# Designing a minibinder against a Nitrospira DUF4258 protein

A binding site that mixes oily and charged side chains poses a chemical problem: a partner must cover the nonpolar surface without leaving nearby charges stranded from water. Our target, a DUF4258 domain-containing protein from an unclassified Nitrospira, offers such a site, built mostly from strands with loops alongside. Every structure and binding outcome here is computed rather than measured.

Target sequence: MATSPIENIIYASPEKLREIYKKSQYPKLIREGKLTREILKDNELDAERLNETDFPSGTRTQTIIYYDFSNAELYVKVHQYVLPNGNIAGSGKPDPKVIVHNGIRYCFASPGSDLLQQT

Starting binder, 94 residues: MTLFEKILEKARRGDFSEELVREAEELYRELKRLFGEKVEEPEINPKEVHSEEERKRYVKSLFKILFDIPDDPSQEEKQRELRRAAFELFRLLA

Predicted starting complex, target first:
Amino acid sequence: MATSPIENIIYASPEKLREIYKKSQYPKLIREGKLTREILKDNELDAERLNETDFPSGTRTQTIIYYDFSNAELYVKVHQYVLPNGNIAGSGKPDPKVIVHNGIRYCFASPGSDLLQQT
Amino acid sequence: MTLFEKILEKARRGDFSEELVREAEELYRELKRLFGEKVEEPEINPKEVHSEEERKRYVKSLFKILFDIPDDPSQEEKQRELRRAAFELFRLLA
């Protein structure tokens, strides 16, 4: 009886989130500028972080949300590393961390997390 | 009325006074109590906030922090409410 309706949240692996993102309308909506973009974090990696990665000096870490003021069902939070040349590192695509898709909020969980055992 | 609702009501009126900044600082402390180390440090130092435009940026920066807090199943409804308030604040400041 104390259970709230949280079944609209699903914790998903990085691979599952990328799959949902790729099949969604978000990449198209973002390319076409149809979602409001808000940068949550945008920092140049310091020397310590560069030593922990293979990224060139000048690489930036960014966390960005894309959403629609009039439609709360349109929301995605992504993370990316942006190289000094402006390209996104790795796959060349942003890494989704939260996606609202078909009424479900899909949230990142680390591999091996107990959160991946949810319904 | 919750603290973020008080902040939002002031923002709707265009009231970006020093009182609003103090309320935003208190909201930040409440977030730290609820979510601990998962709450990022504010990008903007409130002691360096003097003009109305700087106060708007400060309040916005605090509401941005809400989106970096990992989703917590035990706080789902509260986090949903906070996100909705943040979206309205972003619209008002756009």
């Amino acid at each position: 009886m104390a259970t709230s309706p949280i079944e609209n949240i699903i914790y998903a692996s990085p691979e599952k989130l990328r799959e949902i993102y790729k099949k969604s309308q978000y990449p198209k909506l973002i390319r076409e500028g149809k979602l409001t973009r808000e940068i949550l974090k945008d920092n140049e990696l310091d020397a310590e972080r560069l030593n922990e990665t293979d990224f060139p000096s000048g690489t930036r870490t960014q966390t960005i949300i894309y959403y629609d003021f009039s439609n709360a069902e349109l929301y995605v939070k992504v993370h990316q590393y942006v190289l000094p040349n402006g390209n996104i590192a790795g796959s060349g695509k942003p890494d989704p961390k939260v996606i609202v898709h078909n009424g479900i909020r899909y949230c990142f969980a680390s591999p091996g997390s107990d959160l991946l055992q949810q319904t | 009325m919750t603290l973020f609702e008080k902040i939002l009501e002031k923002a709707r009126r265009g009231d970006f006074s020093e009182e609003l900044v103090r309320e935003a600082e208190e909201l930040y402390r409440e977030l730290k109590r609820l979510f601990g180390e998962k709450v990022e440090e504010p990008e903007i130092n409130p002691k360096e906030v003097h003009s109305e435009e700087e106060r708007k940026r400060y309040v916005k920066s605090l509401f941005k922090i809400l989106f970096d807090i990992p989703d917590d199943p035990s706080q789902e409804e509260k986090q949903r409410e906070l996100r909705r308030a943040a979206f309205e604040l972003f619209r008002l400041l756009a």

The binder meets the target mainly through its third and fourth helices and the loop between them. Each design edits the parent sequence, meaning the best binder so far, and is compared with it.

## 1. F67R/D68Q

F67R/D68Q/E76F, when placed in the parent sequence, shifts predicted binding very unfavorably. No reliable complex emerges. In helix 3, the parent's F67 rests on target L40, I65 and Y75, and D68 on target K41; E76 in helix 4 touches target I9. Burying arginine in a nonpolar patch is plausibly costly, but the edits cannot be separated.

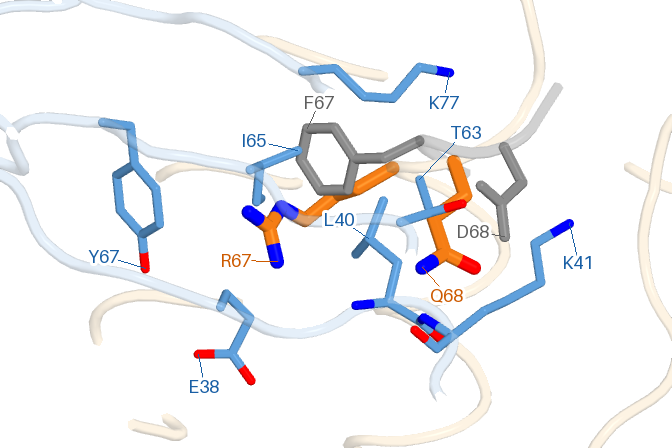
F67R/D68Q overlaid on the parent's pose near target L40, K41 and I65, with old side chains gray, new ones orange and target residues blue. These views use one predicted model apiece and draw its polar contacts as dashes; the text counts only contacts that most of the models share.

## 2. P73I/E76Q/R83F

Engineered into the parent sequence, P73I/E76Q/R83F greatly loosens predicted binding. The binding mode becomes uncertain. Before the edits, loop residue P73 lies against target Y11, E76 against target I9, and R83 in helix 4 against target R105. Removing that like-charge pairing looks attractive, but losing proline may also relax the loop.

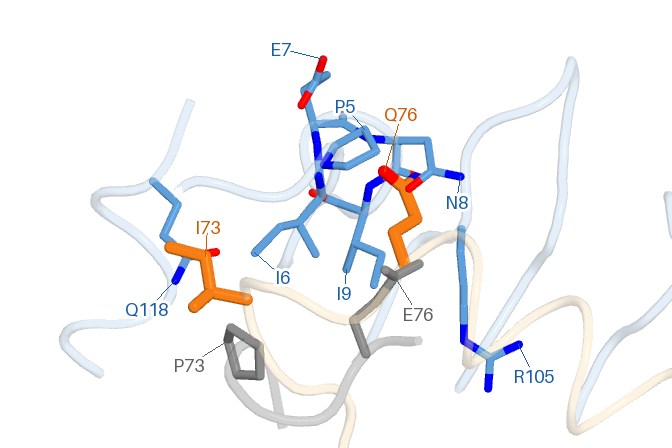
P73I/E76Q overlaid on the parent's pose near target E7, I9 and R105.

## 3. R91I

With R91I, the computed affinity for the target falls steeply, and the binder finds no dependable position. R91 in helix 4 ordinarily lies on target F69. Arginine can stack its flat, charged end on an aromatic ring, which a short, branched isoleucine probably cannot imitate.

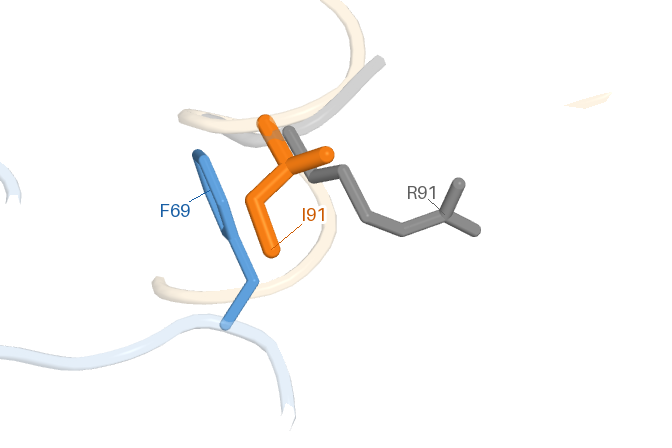
R91I overlaid on the parent's pose beside target F69.

## 4. D71N

Placing D71N in the parent sequence is predicted to be very unfavorable, leaving the complex unresolved. Loop residue D71 packs against target Y11 and C107, hydrogen-bonds to Y11 through its backbone, and forms a salt bridge with target R105. Asparagine keeps nearly the same shape, so the lost charge is the likely cause.

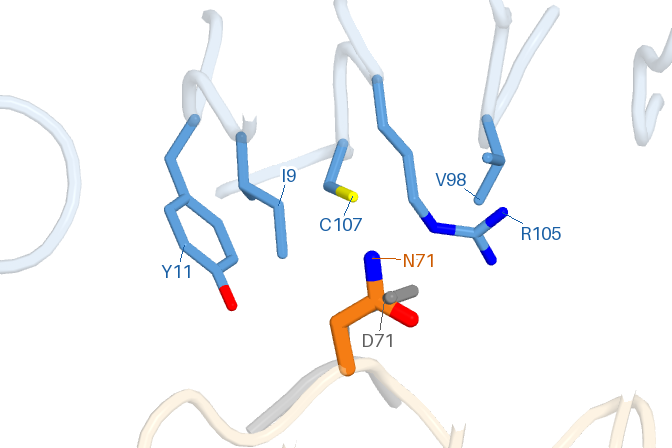
D71N overlaid on the parent's pose near target Y11, R105 and C107.

## 5. K60S

Engineered into the parent sequence, K60S sharply loosens modelled binding, with no credible docking. K60 in helix 3 forms a salt bridge with target E38. Serine has neither the charge nor the reach, which suggests that this pairing helps hold the helix in place.

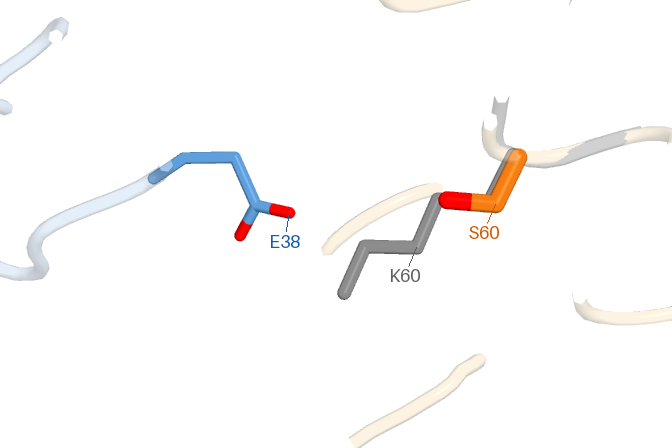
K60S overlaid on the parent's pose beside target E38.

## 6. S51T/A94D

With S51T/A94D, predicted affinity rises. Loop position 51 makes no persistent target contact as either residue. At the binder's C-terminus, A94 only grazes target F69, whereas the larger D94 settles against it. That contact may help, although neither edit is tested alone. Both enter the parent sequence.

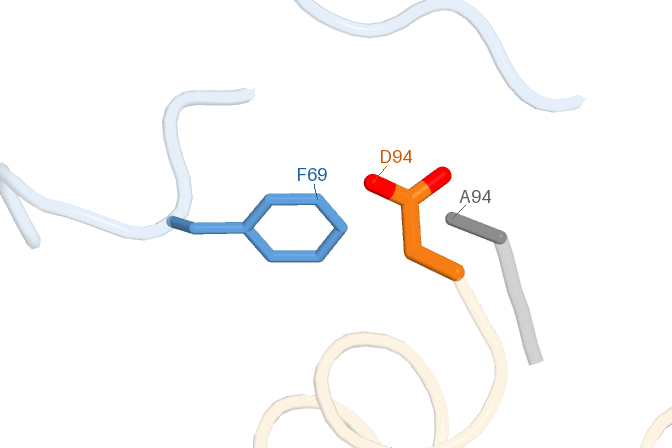
A94D beside target F69.

## 7. E40D/P73Q/R83K

E40D/P73Q/R83K, when placed in the parent sequence, strongly disfavors predicted binding. The partners have no well-defined arrangement. The binder's loop residue E40 normally pairs with target K41, while P73 covers target Y11 and R83 meets target R105. The edits at 40 and 83 keep charge but shorten reach, so geometry may matter, though losing proline could equally be responsible.

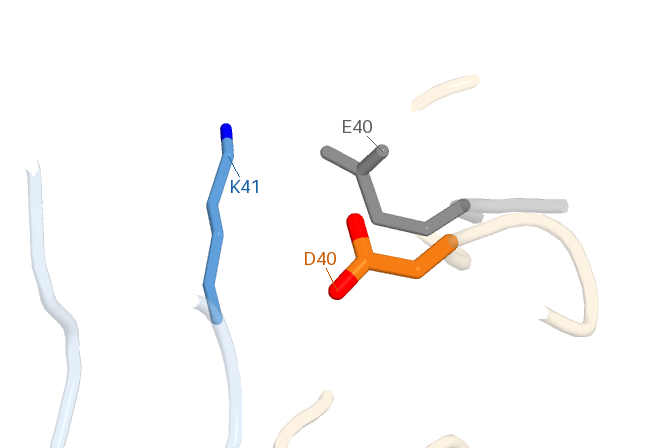
E40D overlaid on the parent's pose beside target K41.

## 8. E40K/D72S

Engineered into the parent sequence, E40K/D72S is expected to loosen binding greatly. No trustworthy pose remains. Reversing the charge at binder position 40 would turn attraction to target K41 into repulsion. That is the simplest inference, since loop residue D72 only brushes target Y11, but D72 might also shape its loop.

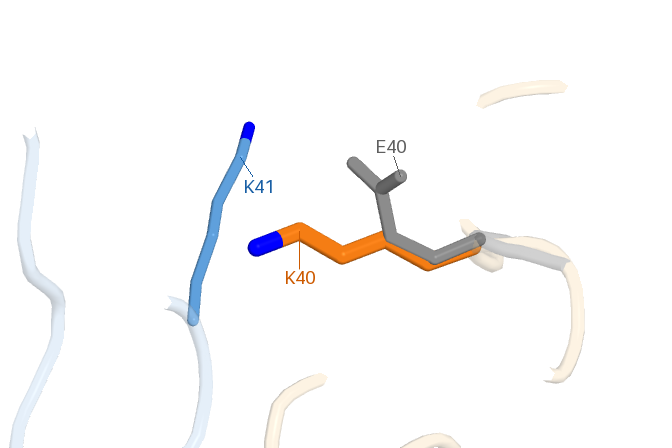
E40K overlaid on the parent's pose beside target K41.

## 9. R91L

With R91L, modelled affinity falls a long way, and the binder's placement is again uncertain. Leucine suits a helix better than isoleucine does, yet it fares similarly. Together, the two edits suggest that the contact with target F69 needs arginine's length or charge, beyond simple hydrophobicity.

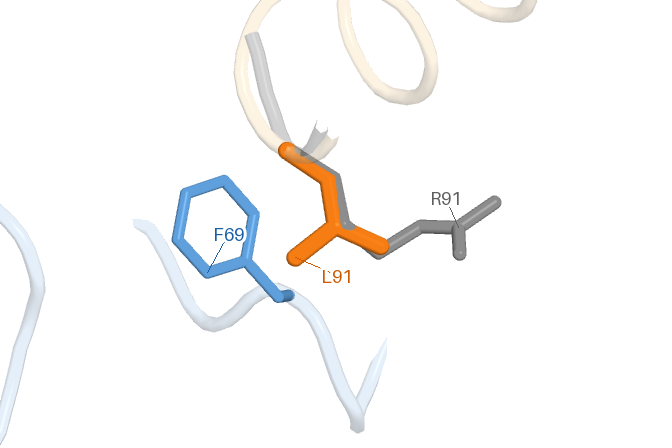
R91L overlaid on the parent's pose beside target F69.

## 10. K64Y/R80H/F87M

Placing K64Y/R80H/F87M in the parent sequence shifts computed binding very unfavorably, giving no reliable interface. K64 in helix 3 packs against target E38 and L40, pairs with the charge of E38, and hydrogen-bonds to the backbone of target I39. In helix 4, F87 lies on target Y67 and Y75, while R80 skims target E7. Losing either the lysine's charge or the aromatic packing could explain the result.

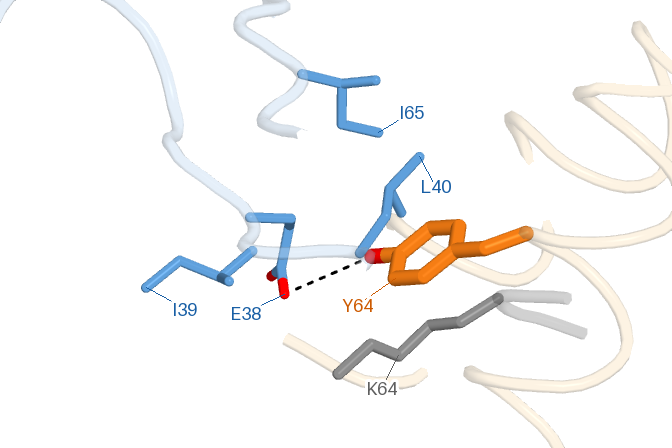
K64Y near target E38, I39 and L40.

## 11. K64H/D72N/D94T

Engineered into the parent sequence, K64H/D72N/D94T severely loosens predicted binding, and the complex is poorly defined. Histidine is shorter than lysine and mostly neutral, so it probably cannot satisfy both target E38 and the I39 backbone. The other edits alter residues beside target Y11 and F69 and may contribute.

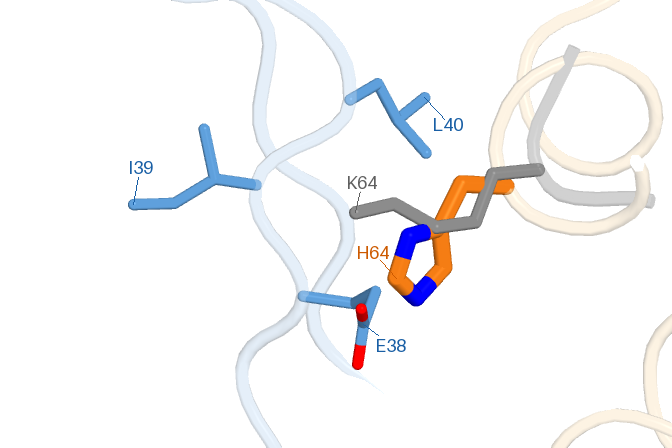
K64H overlaid on the parent's pose near target E38, I39 and L40.

## 12. E76K/F90L/L92R

With E76K/F90L/L92R, expected affinity falls sharply, and no convincing pose is found. All three positions lie in helix 4. In the parent, E76 touches target I9, F90 rests on target Y67, and L92 has no lasting target contact. The charge reversal, the lost ring or a disturbed fold could each be responsible.

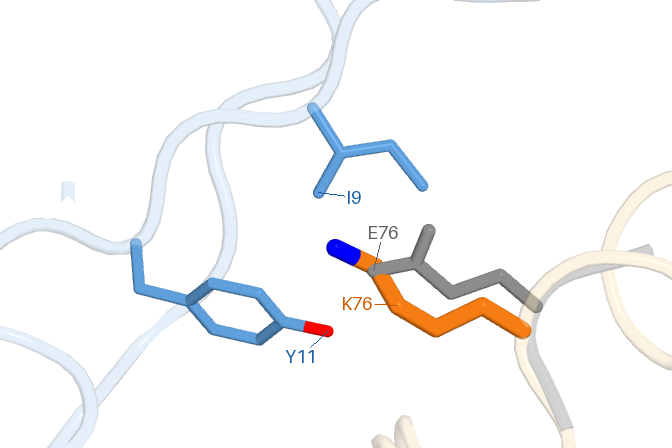
E76K overlaid on the parent's pose near target I9 and Y11.

## 13. D68L

D68L, when placed in the parent sequence, shifts predicted binding very favorably. In this parent, D68 makes only glancing contact with target L40, K41, T63 and K77. Leucine packs against L40 and K41. Nearby lysines might seem to call for an acid, but their stems are hydrocarbon, and covering nonpolar surface appears more valuable here. L68 is carried forward.

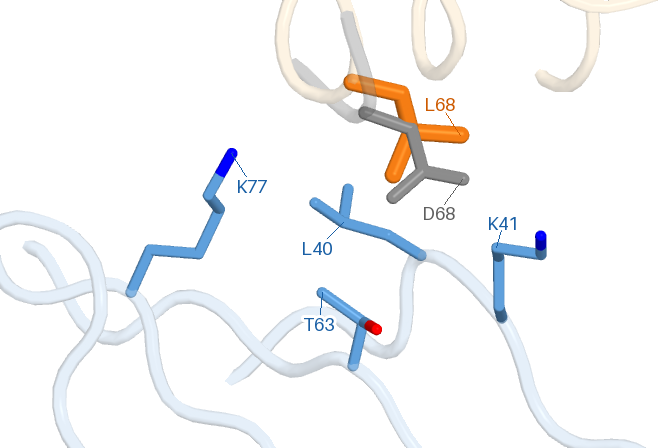
D68L among target L40, K41, T63 and K77.

## 14. I44P/Q79K

Engineered into the parent sequence, I44P/Q79K loosens modelled binding. Neither loop position 44 nor helix 4 position 79 consistently touches the target, before or after. Elsewhere, binder D71 stops packing against target R105, so the effect may be indirect.

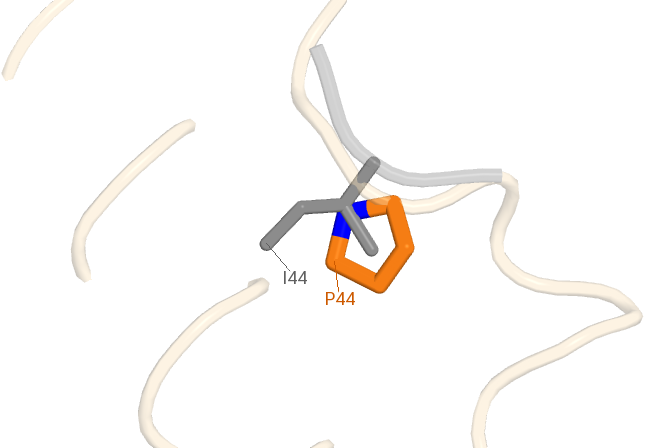
I44P, with no target residue close enough to be drawn.

## 15. E48D/F67M/R84E

With E48D/F67M/R84E, computed affinity rises. M67 keeps the contact with target L40 and the backbone hydrogen bond to target K77, but gives up packing on target I65 and Y75. Position 84 in helix 4 loses faint contacts with target S4, P5 and A72, and loop position 48 stays off the interface. The contacts do not explain the gain, though they show that position 67 need not be aromatic. All three edits are kept.

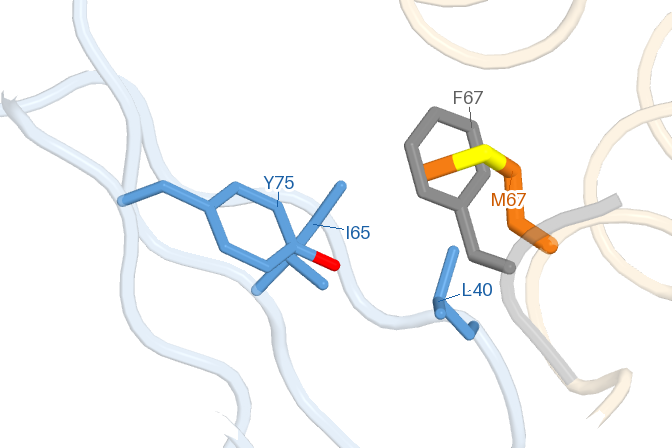
F67M near target L40, I65 and Y75.

## 16. E5N/K60R/I69L

E5N/K60R/I69L, when placed in the parent sequence, shifts expected binding very unfavorably. R60 retains the salt bridge to target E38, loop position 69 still just grazes target K77, and position 5 in helix 1 stays clear of the target. Binder D71 again loses its packing on target R105, but the contacts hardly account for so large a drop.

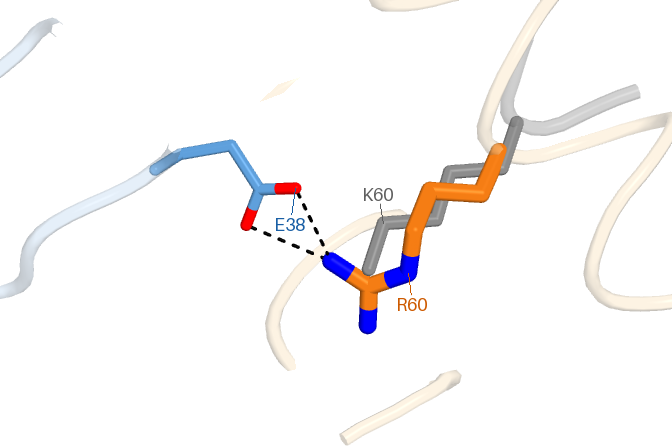
K60R beside target E38.

## 17. E5F/D71M/F87I

Engineered into the parent sequence, E5F/D71M/F87I greatly loosens predicted binding, leaving the pose in doubt. Methionine cannot replace the salt bridge from D71 to target R105, which fits the D71N result. F87I also removes the ring lying on target Y67 and Y75, and position 5 starts outside the interface. No single edit can be blamed.

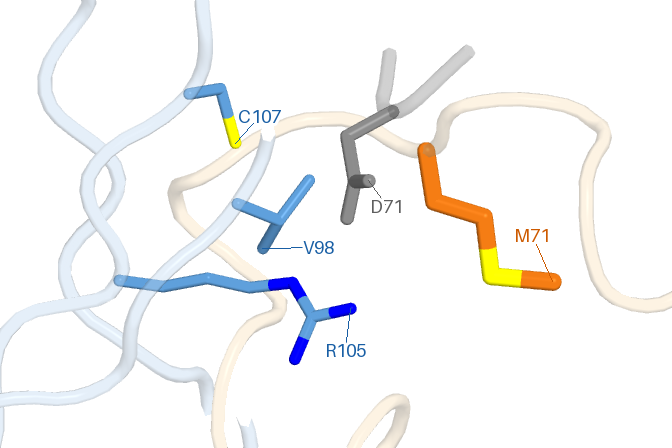
D71M overlaid on the parent's pose near target V98, R105 and C107.

## 18. L68Q/E84H

With L68Q/E84H, modelled affinity falls. Q68 still touches target L40 and K41 and adds a hydrogen bond to the L40 backbone, but loses leucine's contact with target T63. H84 gains contact with target A72. Extra contacts need not repay the cost of burying polar groups, which may be the problem here, although the edits are not separated.

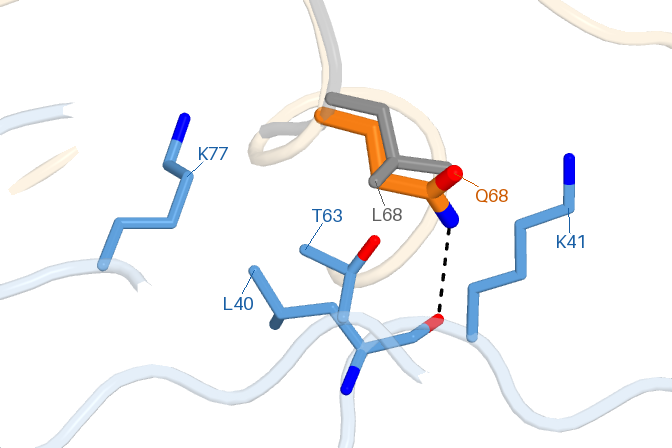
L68Q among target L40, K41, T63 and K77.

## What the predictions favor

The best binder is design 15, which carries E48D/S51T/F67M/D68L/R84E/A94D. Its complex is confidently modelled, and its predicted binding is far better than that of the start.

Final sequence: MTLFEKILEKARRGDFSEELVREAEELYRELKRLFGEKVEEPEINPKDVHTEEERKRYVKSLFKILMLIPDDPSQEEKQRELREAAFELFRLLD

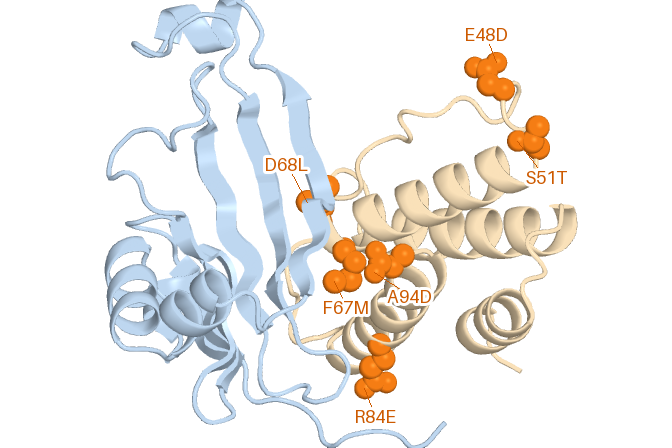
The final complex, with the target pale blue, the binder pale orange and side chains that differ from the start as orange spheres.

The predictions favor nonpolar cover over target L40, supplied by leucine at binder position 68 and methionine or phenylalanine at 67. Around it they favor matched charges: binder K60 and K64 for target E38, binder E40 for target K41, and binder D71 for target R105. Target F69 appears to prefer arginine at binder position 91.

Single edits give the clearest support for K60, L68, D71 and R91. Binder E40 and K64 are changed only alongside other residues, as are P73 on target Y11, E76 on target I9, R83 near target E7 and R105, F87 on target Y67 and Y75, and F90 near target E38 and L40. Keeping these is prudent but less firmly supported.

The predictions argue against removing the paired charges, putting a branched hydrocarbon at 91 or a polar residue at 68, and assuming that conservative or distant edits are harmless.